Designing a minibinder for an archaeal GxxExxY protein

Target, a GxxExxY protein from Archaea: MTNKTEYTRDEIASKLKQSIKKLLKEDKFLLENLANERSVSHKLAEYLQKSFGKKFNVDCEYNLNKLETKTLDGIKECSKQRRTNRIYPDIIVHKRNTNENILVIELKTRMIENNCDIIKLKQFTSKENIYKYQFGVFIQFNKLNKPLIKWFQNGEEKAKIQTN

Starting binder: MKEFKKQLKEALKKYKDPKEAMNAYYPISNKYFDELSDETTDKAMQVNQEYEETGSLDALREFVKSL

Predicted starting complex, target first:
């Protein structure tokens, strides 16, 4: 196995929070008007790419995966296409053609059911799956208000970072 | 903001290795994030970008001086 770059949660949080703040400032129209997840994902990914630099790829709905046929119960019901078990995360940070999978993000612009987003993030960060993203993040936007952020690592939701 | 600058100065004094210094910077930046102006946040984004591109603390040092 090739060695992976290890990141701390604080490093990922710094980059993510800065990118979200820029989105809330520069792309108010998308968030105020509940633009679809793809439009928001595109802009957020743009800001994340700048923060991660050129050695990583920040991709939206990236479908190239040598293990496209791998499925798990529960994930099939959450596929965007009900006839396939392919899973396309909103945003990933990785190195293409490698096992370096750093961050996976699922986001919602509407206040609706998010069980599938949670299931996907647990699966993508699980040691029992081939993906093994170091971190997963669920972002619930609420127009221009502070978004809700949930963190995932090793197939589990993690507690919020304490601010003492 | 005085405490933010103070903690960043202390981290830069304590950690000479760039990765160790940045690992100390990130939690401090997160702690004070809600107090940062849009202009200061843009500068902080440049700190992250330049460290990832170069491995150097030059941008972080300039950021701290600008506070």
């Amino acid at each position: 196995m090739t060695n992976k770059t290890e990141y701390t949660r604080d490093e990922i949080a710094s980059k993510l929070k800065q990118s979200i703040k820029k989105l809330l400032k520069e792309d108010k129209f998308l968030l105020e008007n509940l633009a679809n997840e793809r439009s928001v994902s595109h802009k957020l990914a743009e800001y994340l790419q700048k923060s991660f630099g050129k050695k990583f790829n920040v991709d939206c709905e990236y479908n190239l995966n040598k293990l496209e046929t791998k499925t798990l119960d529960g994930i099939k019901e959450c596929s965007k296409q009900r006839r396939t078990n392919r899973i396309y995360p909103d945003i990933i940070v990785h190195k293409r053609n490698t096992n370096e999978n750093i961050l996976v993000i699922e986001l919602k612009t509407r206040m609706i059911e998010n069980n599938c987003d949670i299931i996907k993030l647990k699966q993508f960060t699980s040691k029992e799956n081939i993906y093994k993203y170091q971190f997963g993040v669920f972002i619930q936007f609420n127009k221009l208000n502070k978004p809700l952020i949930k963190w995932f690592q090793n197939g589990e939701e993690k507690a919020k970072i304490q601010t003492n | 903001m005085k405490e933010f600058k103070k903690q960043l100065k202390e981290a830069l004094k304590k950690y000479k290795d760039p990765k160790e210094a940045m690992n100390a910077y990130y939690p401090i930046s997160n702690k004070y994030f809600d107090e940062l102006s849009d202009e200061t946040t843009d500068k902080a984004m440049q700190v992250n970008q330049e460290y990832e591109e170069t491995g150097s603390l030059d941008a972080l040092r300039e950021f701290v001086k600008s506070l």

All structures here are computed, and every statement about binding is a prediction from a modelled interface, not a measurement.

Mutant 1. What do Tyr32Phe and Thr41Val do to the starting binder? Tyr32 has no steady target contact, while Thr41, in helix 3, rests against target Gln18 and Lys21 and hydrogen-bonds to the lysine. Result: Predicted affinity increases, and this mutant becomes the parent, the design that is edited next. Val41 keeps the packing without the hydrogen bond, and Phe32 stays off the interface. Valine may suit the nonpolar stems of those target side chains, though either substitution could be responsible.

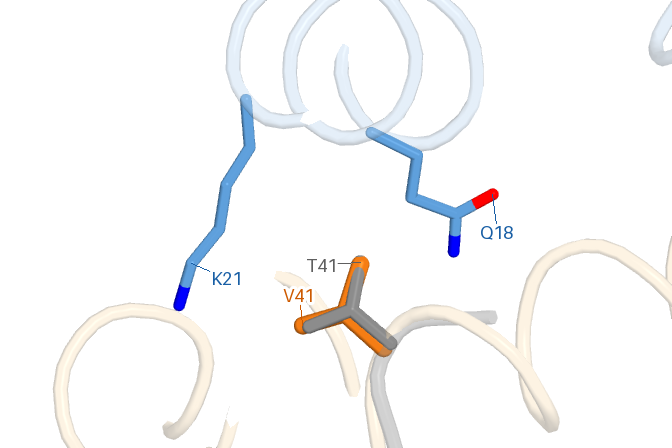
Thr41Val beside target Gln18 and Lys21, with the old side chain gray, the new one orange and target residues blue. Throughout, dashed lines are the polar contacts of just the one model drawn; the description keeps to bonds found in a majority of the models.

Mutant 2. How does the parent respond to Pro27Arg, Asn30Trp and Asn48Ser? Pro27 touches target Asp10, Asn30 hydrogen-bonds to target Asp10 and Ser14, and Asn48 to target Gln18. Result: The predicted effect is strongly negative, with no reliable binding arrangement. Tryptophan may be too bulky at position 30, and serine too short at 48.

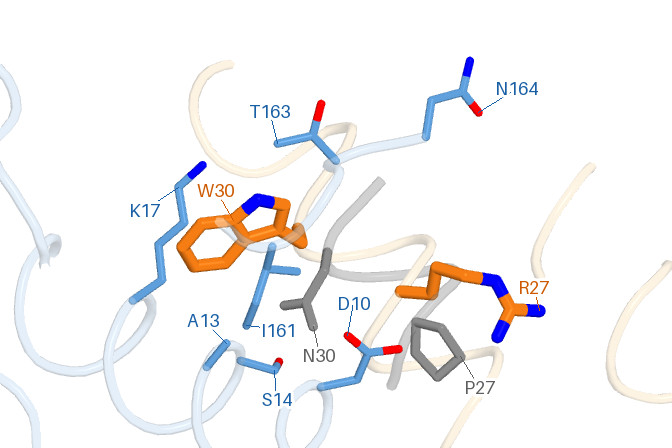
Asn30Trp and Pro27Arg near target Asp10, Ala13 and Ser14.

Mutant 3. What follows from Ser29Pro and Glu50Thr? Ser29, in helix 2, grazes target Ser14 and Gln18, and Glu50 has no lasting contact. Result: The calculation heavily disfavors the pair and cannot place the binder with confidence. Proline lacks the backbone NH that a helix needs, so it may distort helix 2.

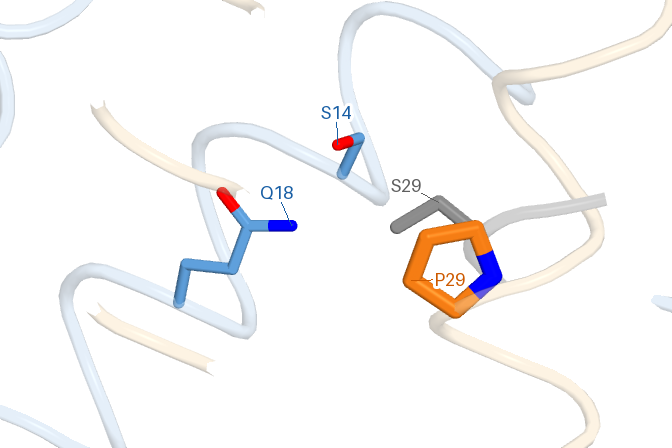
Ser29Pro near target Ser14 and Gln18.

Mutant 4. How do Asp38Asn and Ala44Pro fare? Asp38 forms a salt bridge with target Lys21 and touches Lys25, while Ala44 brushes target Gln18. Result: The modelled interaction gets weaker. Asn38 keeps only the Lys25 contact, and Pro44 presses on Gln18. The lost charge pair or proline strain in helix 3 could account for it.

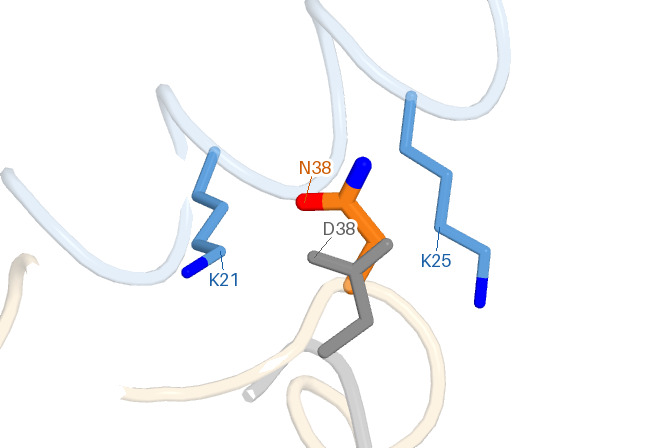
Asp38Asn beside target Lys21 and Lys25.

Mutant 5. What about Asp34Arg, Asp42Asn and Gln49Arg? Asp34 pairs with target Lys146, Asp42 with target Lys22 and Lys25, and Gln49 just reaches target Lys50. Result: Predicted affinity decreases sharply, and no dependable complex emerges. Removing acids and adding arginines makes the binder more positive, probably a poor match for this lysine-rich surface.

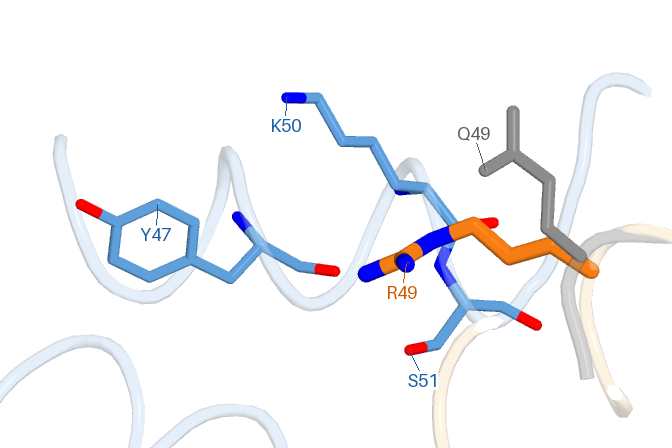
Gln49Arg, laid onto the parent's pose, near target Tyr47, Lys50 and Ser51.

Mutant 6. What happens with Lys31Arg, Leu36Met and Glu53Asp? Lys31 skims target Thr163 and Asn164, the backbone of loop residue Leu36 hydrogen-bonds to target Lys21, and Glu53 lightly touches target Lys54. Result: The calculation favors this mutant, which becomes the parent. Asp53 settles against Lys54 and hydrogen-bonds to its backbone, Met36 keeps the Lys21 bond, and Arg31 has no steady partner. Binder Tyr26 also gains contact with target Lys15, and Ser29 a hydrogen bond to target Ser14. The shorter acid may fit the target loop better, but its contribution is not isolated.

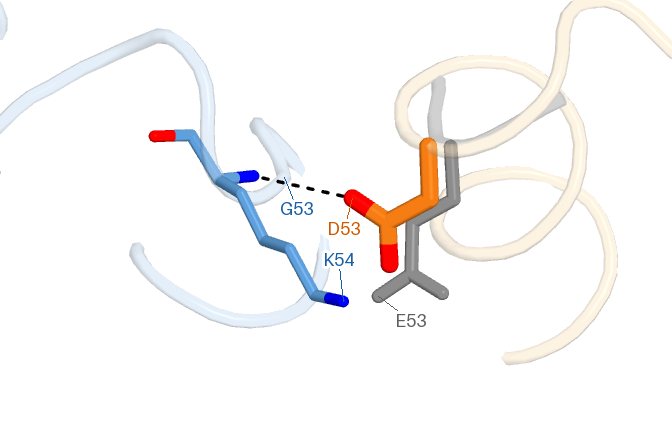
Glu53Asp beside target Gly53 and Lys54.

Mutant 7. How do Asp34Phe and Asp53Pro compare with this parent? Asp34 now only grazes target Lys146, and Asp53 holds the backbone of target Lys54. Result: This is expected to be a far weaker binder, and its placement is uncertain. Both substitutions remove negative charge, and proline may also disturb helix 3.

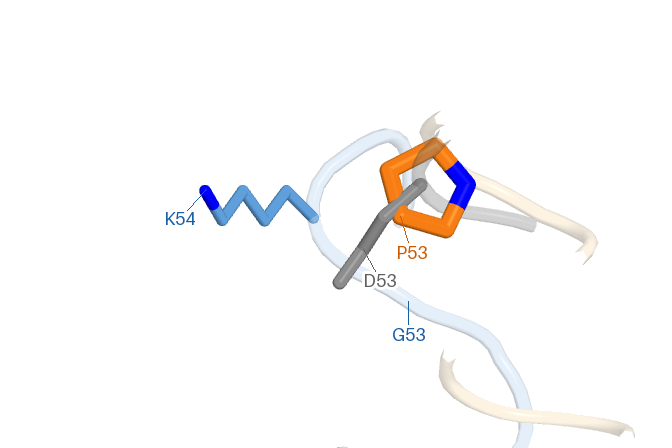
Asp53Pro, laid onto the parent's pose, near target Gly53 and Lys54.

Mutant 8. What is the effect of Asn30Lys with Phe33Ala? Asn30 hydrogen-bonds to the backbone of target Asp10 and Ser14, and Phe33 lies across target Lys17, Gln18 and Lys21. Result: The modelled interaction gets much weaker. Lys30 trades the backbone bonds for a salt bridge to Asp10, and Ala33 reaches only Lys17. Losing the ring's broad nonpolar cover is a likely cost.

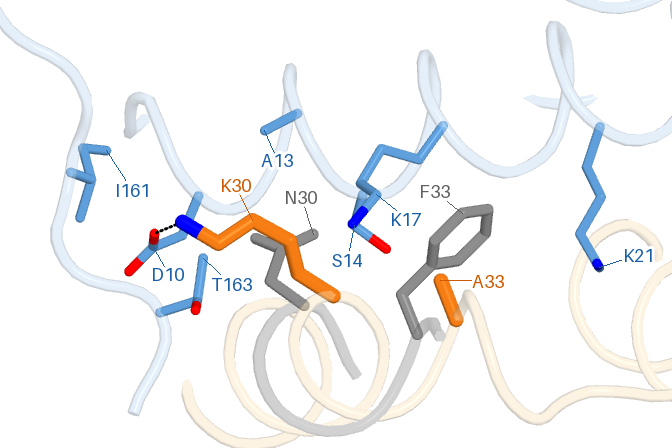
Asn30Lys and Phe33Ala near target Asp10, Ser14, Lys17 and Lys21.

Mutant 9. And if Phe33Ala is paired with Asn30Glu? The same parent contacts, along the target helix from Asp10 to Lys21, are involved. Result: Again predicted affinity decreases greatly. Glu30 sits near the like charge of target Asp10, and Ala33 touches only target Lys17. Opposite charges at position 30 give similar outcomes, which points toward the shared alanine, although both mutants also lose asparagine's backbone bonds.

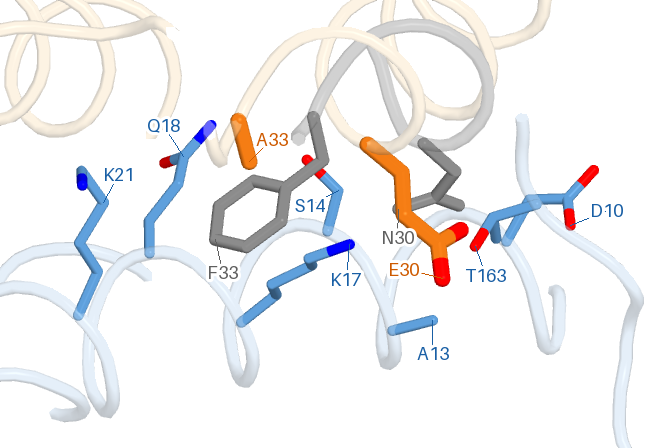
Asn30Glu and Phe33Ala near target Asp10, Ala13, Lys17 and Lys21.

Mutant 10. What comes of Val41Gln, Asp42Leu and Asp53Glu? Val41 contacts target Gln18 and Lys21, Asp42 pairs with target Lys22 and Lys25, and Asp53 bonds to target Lys54. Result: The mutant is strongly disfavored, without a trustworthy docked structure. Earlier parents accommodated Glu53, so suspicion falls on the longer, polar Gln41 and the uncharged Leu42.

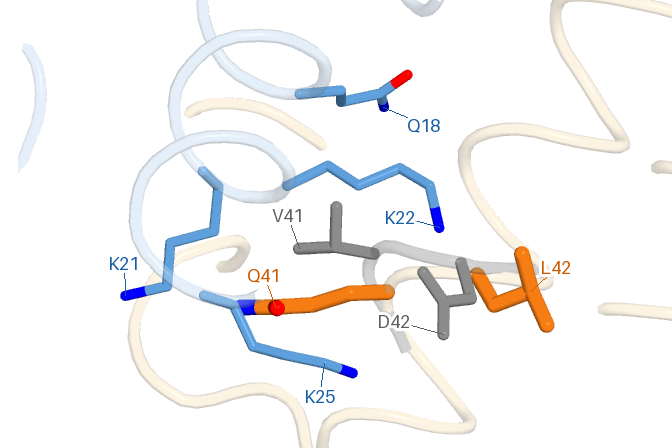
Val41Gln and Asp42Leu near target Gln18, Lys21, Lys22 and Lys25.

Mutant 11. What do Tyr26Lys, Val41Asp and Ala44His bring? Tyr26 covers target Asp10, Glu11, Ser14 and Lys15, Val41 meets target Gln18 and Lys21, and Ala44 brushes that glutamine. Result: The predicted effect is very negative, and the binder finds no convincing position. Putting charges in place of a ring and a small nonpolar group probably undermines packing on both helices.

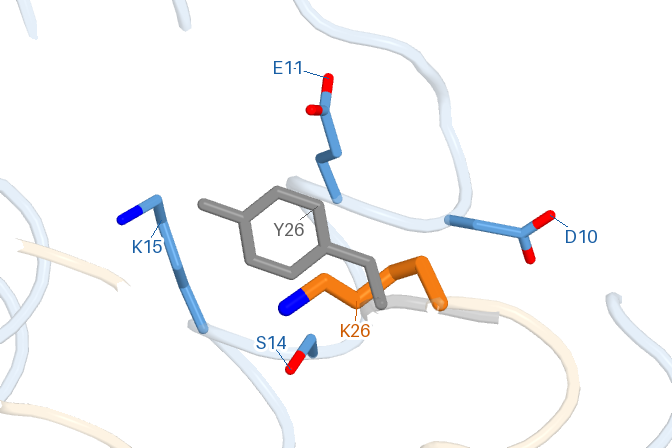
Tyr26Lys near target Asp10, Glu11, Ser14 and Lys15.

Mutant 12. How does Asp38Asn behave alongside Asp42Tyr? In this parent Asp38 leans on target Lys25, and Asp42 forms salt bridges with target Lys22 and Lys25. Result: Predicted affinity is about unchanged, so the parent stays. Asn38 keeps its contact, while Tyr42 lies against Lys22 and hydrogen-bonds to target Glu26, perhaps compensating for the salt bridges. Those bridges therefore look replaceable, and proline becomes the likelier problem in mutant 4.

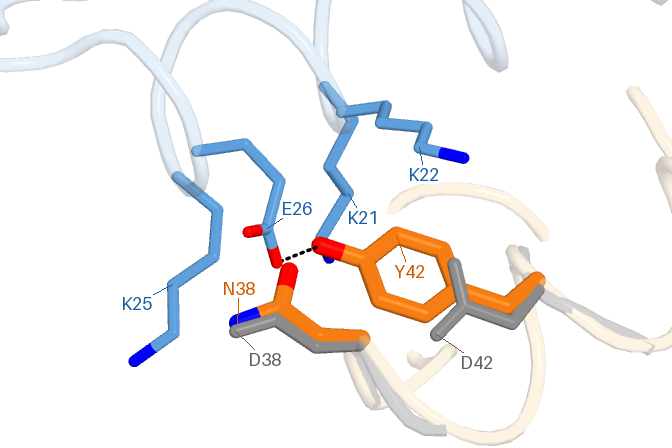
Asp42Tyr and Asp38Asn near target Lys22, Lys25 and Glu26.

Mutant 13. Where do Tyr25Glu, Asp38Glu and Asp42Glu lead? Tyr25 is in slight contact with target Gln18, Asp38 touches target Lys25, and Asp42 pairs with target Lys22 and Lys25. Result: A much weaker binder is expected, with no well-defined complex. The old contacts do not explain this, though Tyr25 might support the binder's own fold.

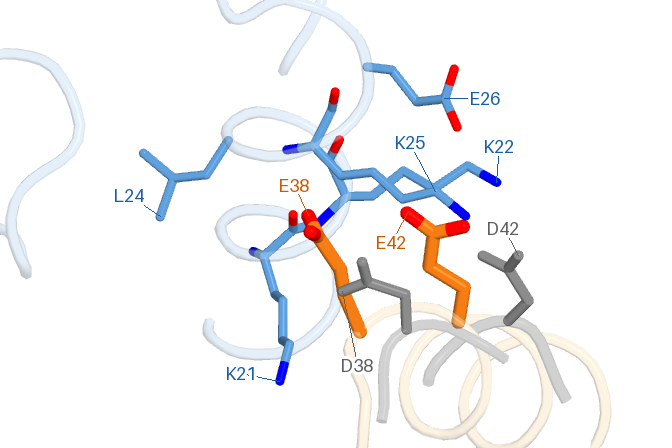
Asp42Glu and Asp38Glu, laid onto the parent's pose, near target Lys22, Lys25 and Glu26.

Mutant 14. What changes with Tyr26Trp, Asn30Met and Phe33Leu? These helix 2 residues follow the target helix, with Tyr26 at Asp10 to Lys15, Asn30 bonded to its backbone, and Phe33 at Lys17 to Lys21. Result: The modelled interaction stays about as strong, and the parent is kept. Trp26 retains tyrosine's partners except target Lys15, Met30 packs without hydrogen bonds, and Leu33 covers the same residues as phenylalanine. Preserved packing seems to be enough, so the Asn30 bonds appear dispensable here.

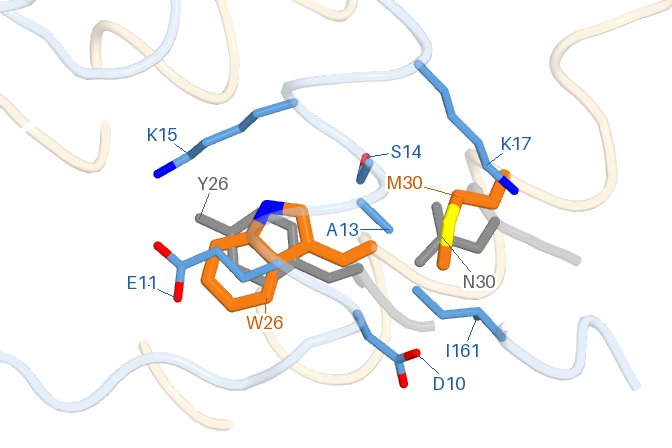
Asn30Met and Tyr26Trp near target Asp10, Glu11, Ala13 and Ser14.

Mutant 15. How are Asp38Trp, Ala44Tyr and Met45Thr received? Asp38 touches target Lys25, Ala44 grazes target Gln18, and Met45 fits among target Gln18, Lys22 and Tyr47. Result: Predicted affinity decreases markedly. Trp38 adds contact with target Lys21 and Tyr44 hydrogen-bonds to target Ser14, but Thr45 hardly reaches Gln18. Methionine's lost packing may outweigh the additions, or the new rings may shift the binder.

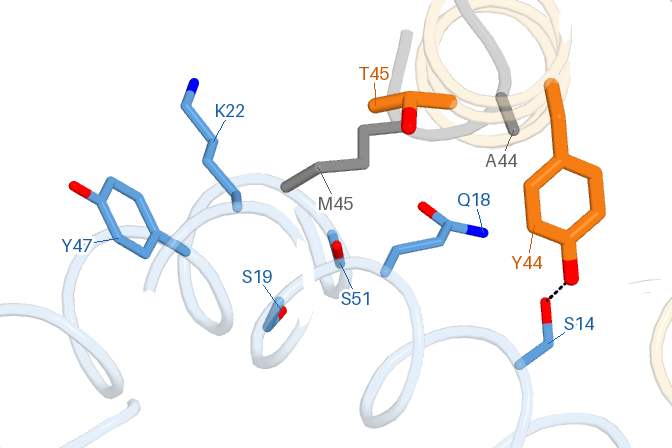
Met45Thr and Ala44Tyr near target Ser14, Gln18, Lys22 and Tyr47.

Mutant 16. What of Pro27Glu, Ser37Asn and Gln49Asn? Pro27 rests on target Asp10, while Ser37 and Gln49 skim target Lys21 and Lys50, respectively. Result: The predicted effect is roughly neutral, and the parent stands. Glu27 and Asn37 keep the old contacts, and Asn49 hydrogen-bonds to the Lys50 backbone, while binder Ser29 loses its bond to target Ser14. These positions seem to be on a tolerant rim.

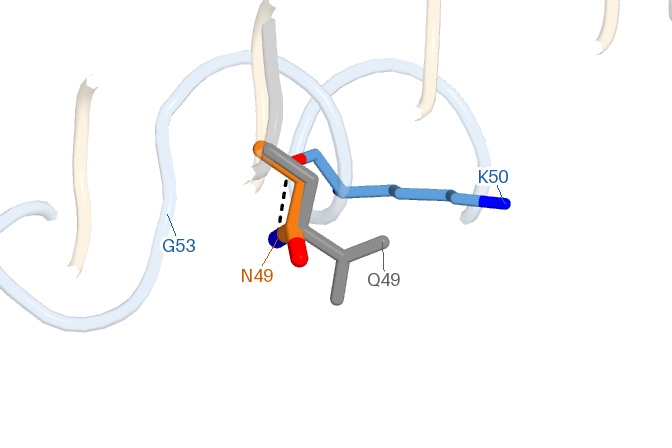
Gln49Asn beside target Lys50 and Gly53.

Mutant 17. What results from Ser29Gln, Asp34Glu and Gln49Arg? Ser29 hydrogen-bonds to target Ser14, and Asp34 and Gln49 lightly touch target Lys146 and Lys50, respectively. Result: The calculation disfavors the combination. Gln29 bonds to target Ser14 and Gln18, and Arg49 to the Lys50 backbone, but Glu34 has no steady contact and binder Tyr26 leaves target Lys15. Arg49, also present in mutant 5, may be unwelcome among the target's lysines despite its hydrogen bond.

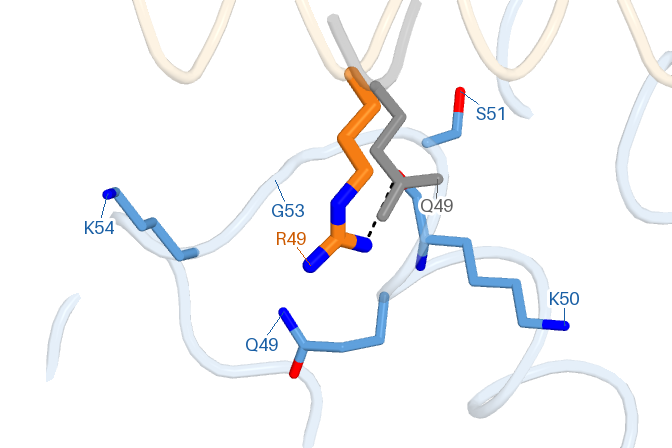
Gln49Arg near target Lys50, Ser51 and Lys54.

Mutant 18. What do Ala44Glu and Glu52Arg do together? Ala44 brushes target Gln18, while Glu52 touches target Phe52 and pairs with target Lys15, close to the like-charged target Glu11. Result: Predicted affinity holds about level, so neither substitution is kept. Glu44 hydrogen-bonds to Gln18. Arg52 contacts target Tyr7 and Phe56 and pairs with Glu11, but sits near Lys15. Reversing the charge apparently exchanges one attraction and repulsion for another.

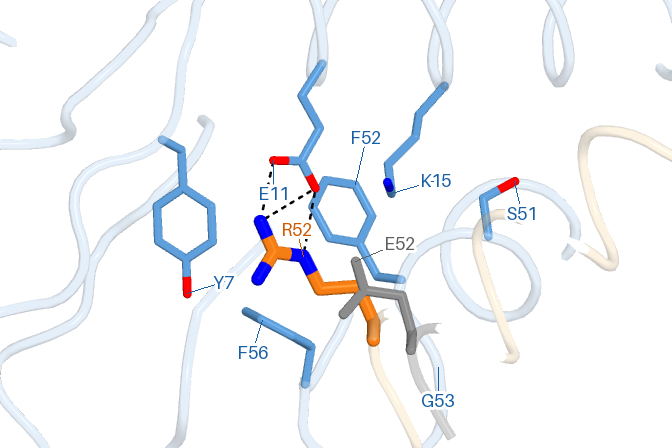
Glu52Arg among target Tyr7, Glu11, Lys15 and Phe56.

Mutant 19. How do Pro27Val and Phe33Met perform? Pro27 contacts target Asp10, and Phe33 spans target Lys17, Gln18 and Lys21. Result: The calculation shows no real preference, and the parent remains. Val27 still touches Asp10, and Met33 keeps phenylalanine's partners while reaching target Ser14. Taken with leucine and alanine, this suggests position 33 needs nonpolar bulk, aromatic or not.

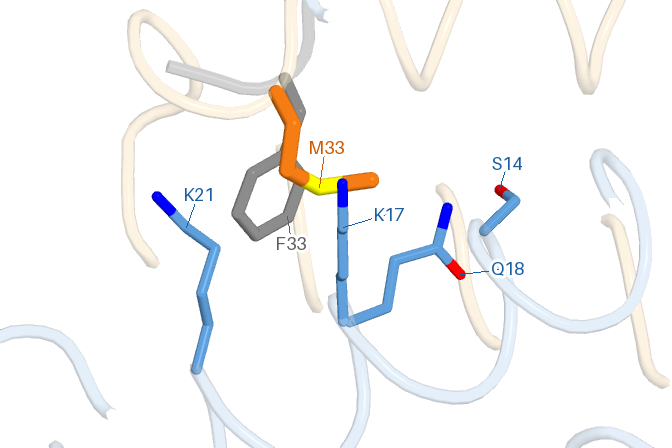
Phe33Met against target Ser14, Lys17, Gln18 and Lys21.

The best design overall is mutant 6, which carries Lys31Arg, Tyr32Phe, Leu36Met, Thr41Val and Glu53Asp. It has a confidently modelled interface and is expected to be a much stronger binder than the start.

Final binder: MKEFKKQLKEALKKYKDPKEAMNAYYPISNRFFDEMSDETVDKAMQVNQEYEDTGSLDALREFVKSL

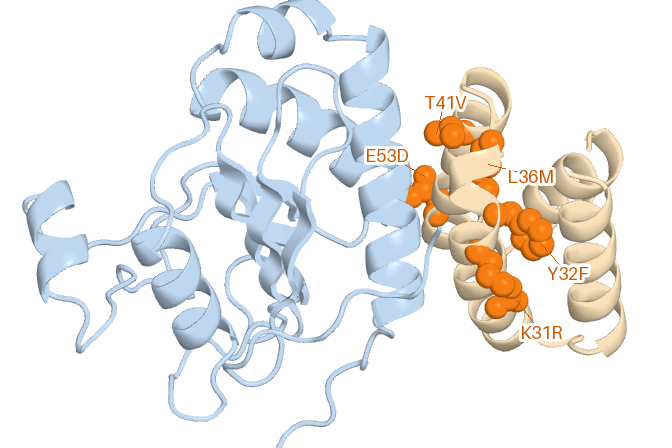
The final complex, with the target pale blue, the binder pale orange and side chains that differ from the start as orange spheres.

The predictions favor a binder that packs helices 2 and 3 along the target helix from Asp10 to Lys25. On the binder, they favor an aromatic residue at 26, a sizeable nonpolar one at 33, compact valine at 41 and methionine at 45, the last three gathered around target Gln18. Position 30 accepts asparagine or methionine. Position 42 accepts aspartate or tyrosine against target Lys22, and aspartate at 53 suits the loop at target Lys54. Binder positions 27, 37 and 52 look more permissive.

Since substitutions always came in groups, the cautions are inferences. The calculations argue against new prolines within the helices, shrinking binder residues 33 or 45, placing charge at 26, 30 or 41, and adding arginine near the target's lysines at 34 or 49. Extra hydrogen bonds do not reliably raise predicted affinity, so preserving the central packing comes first.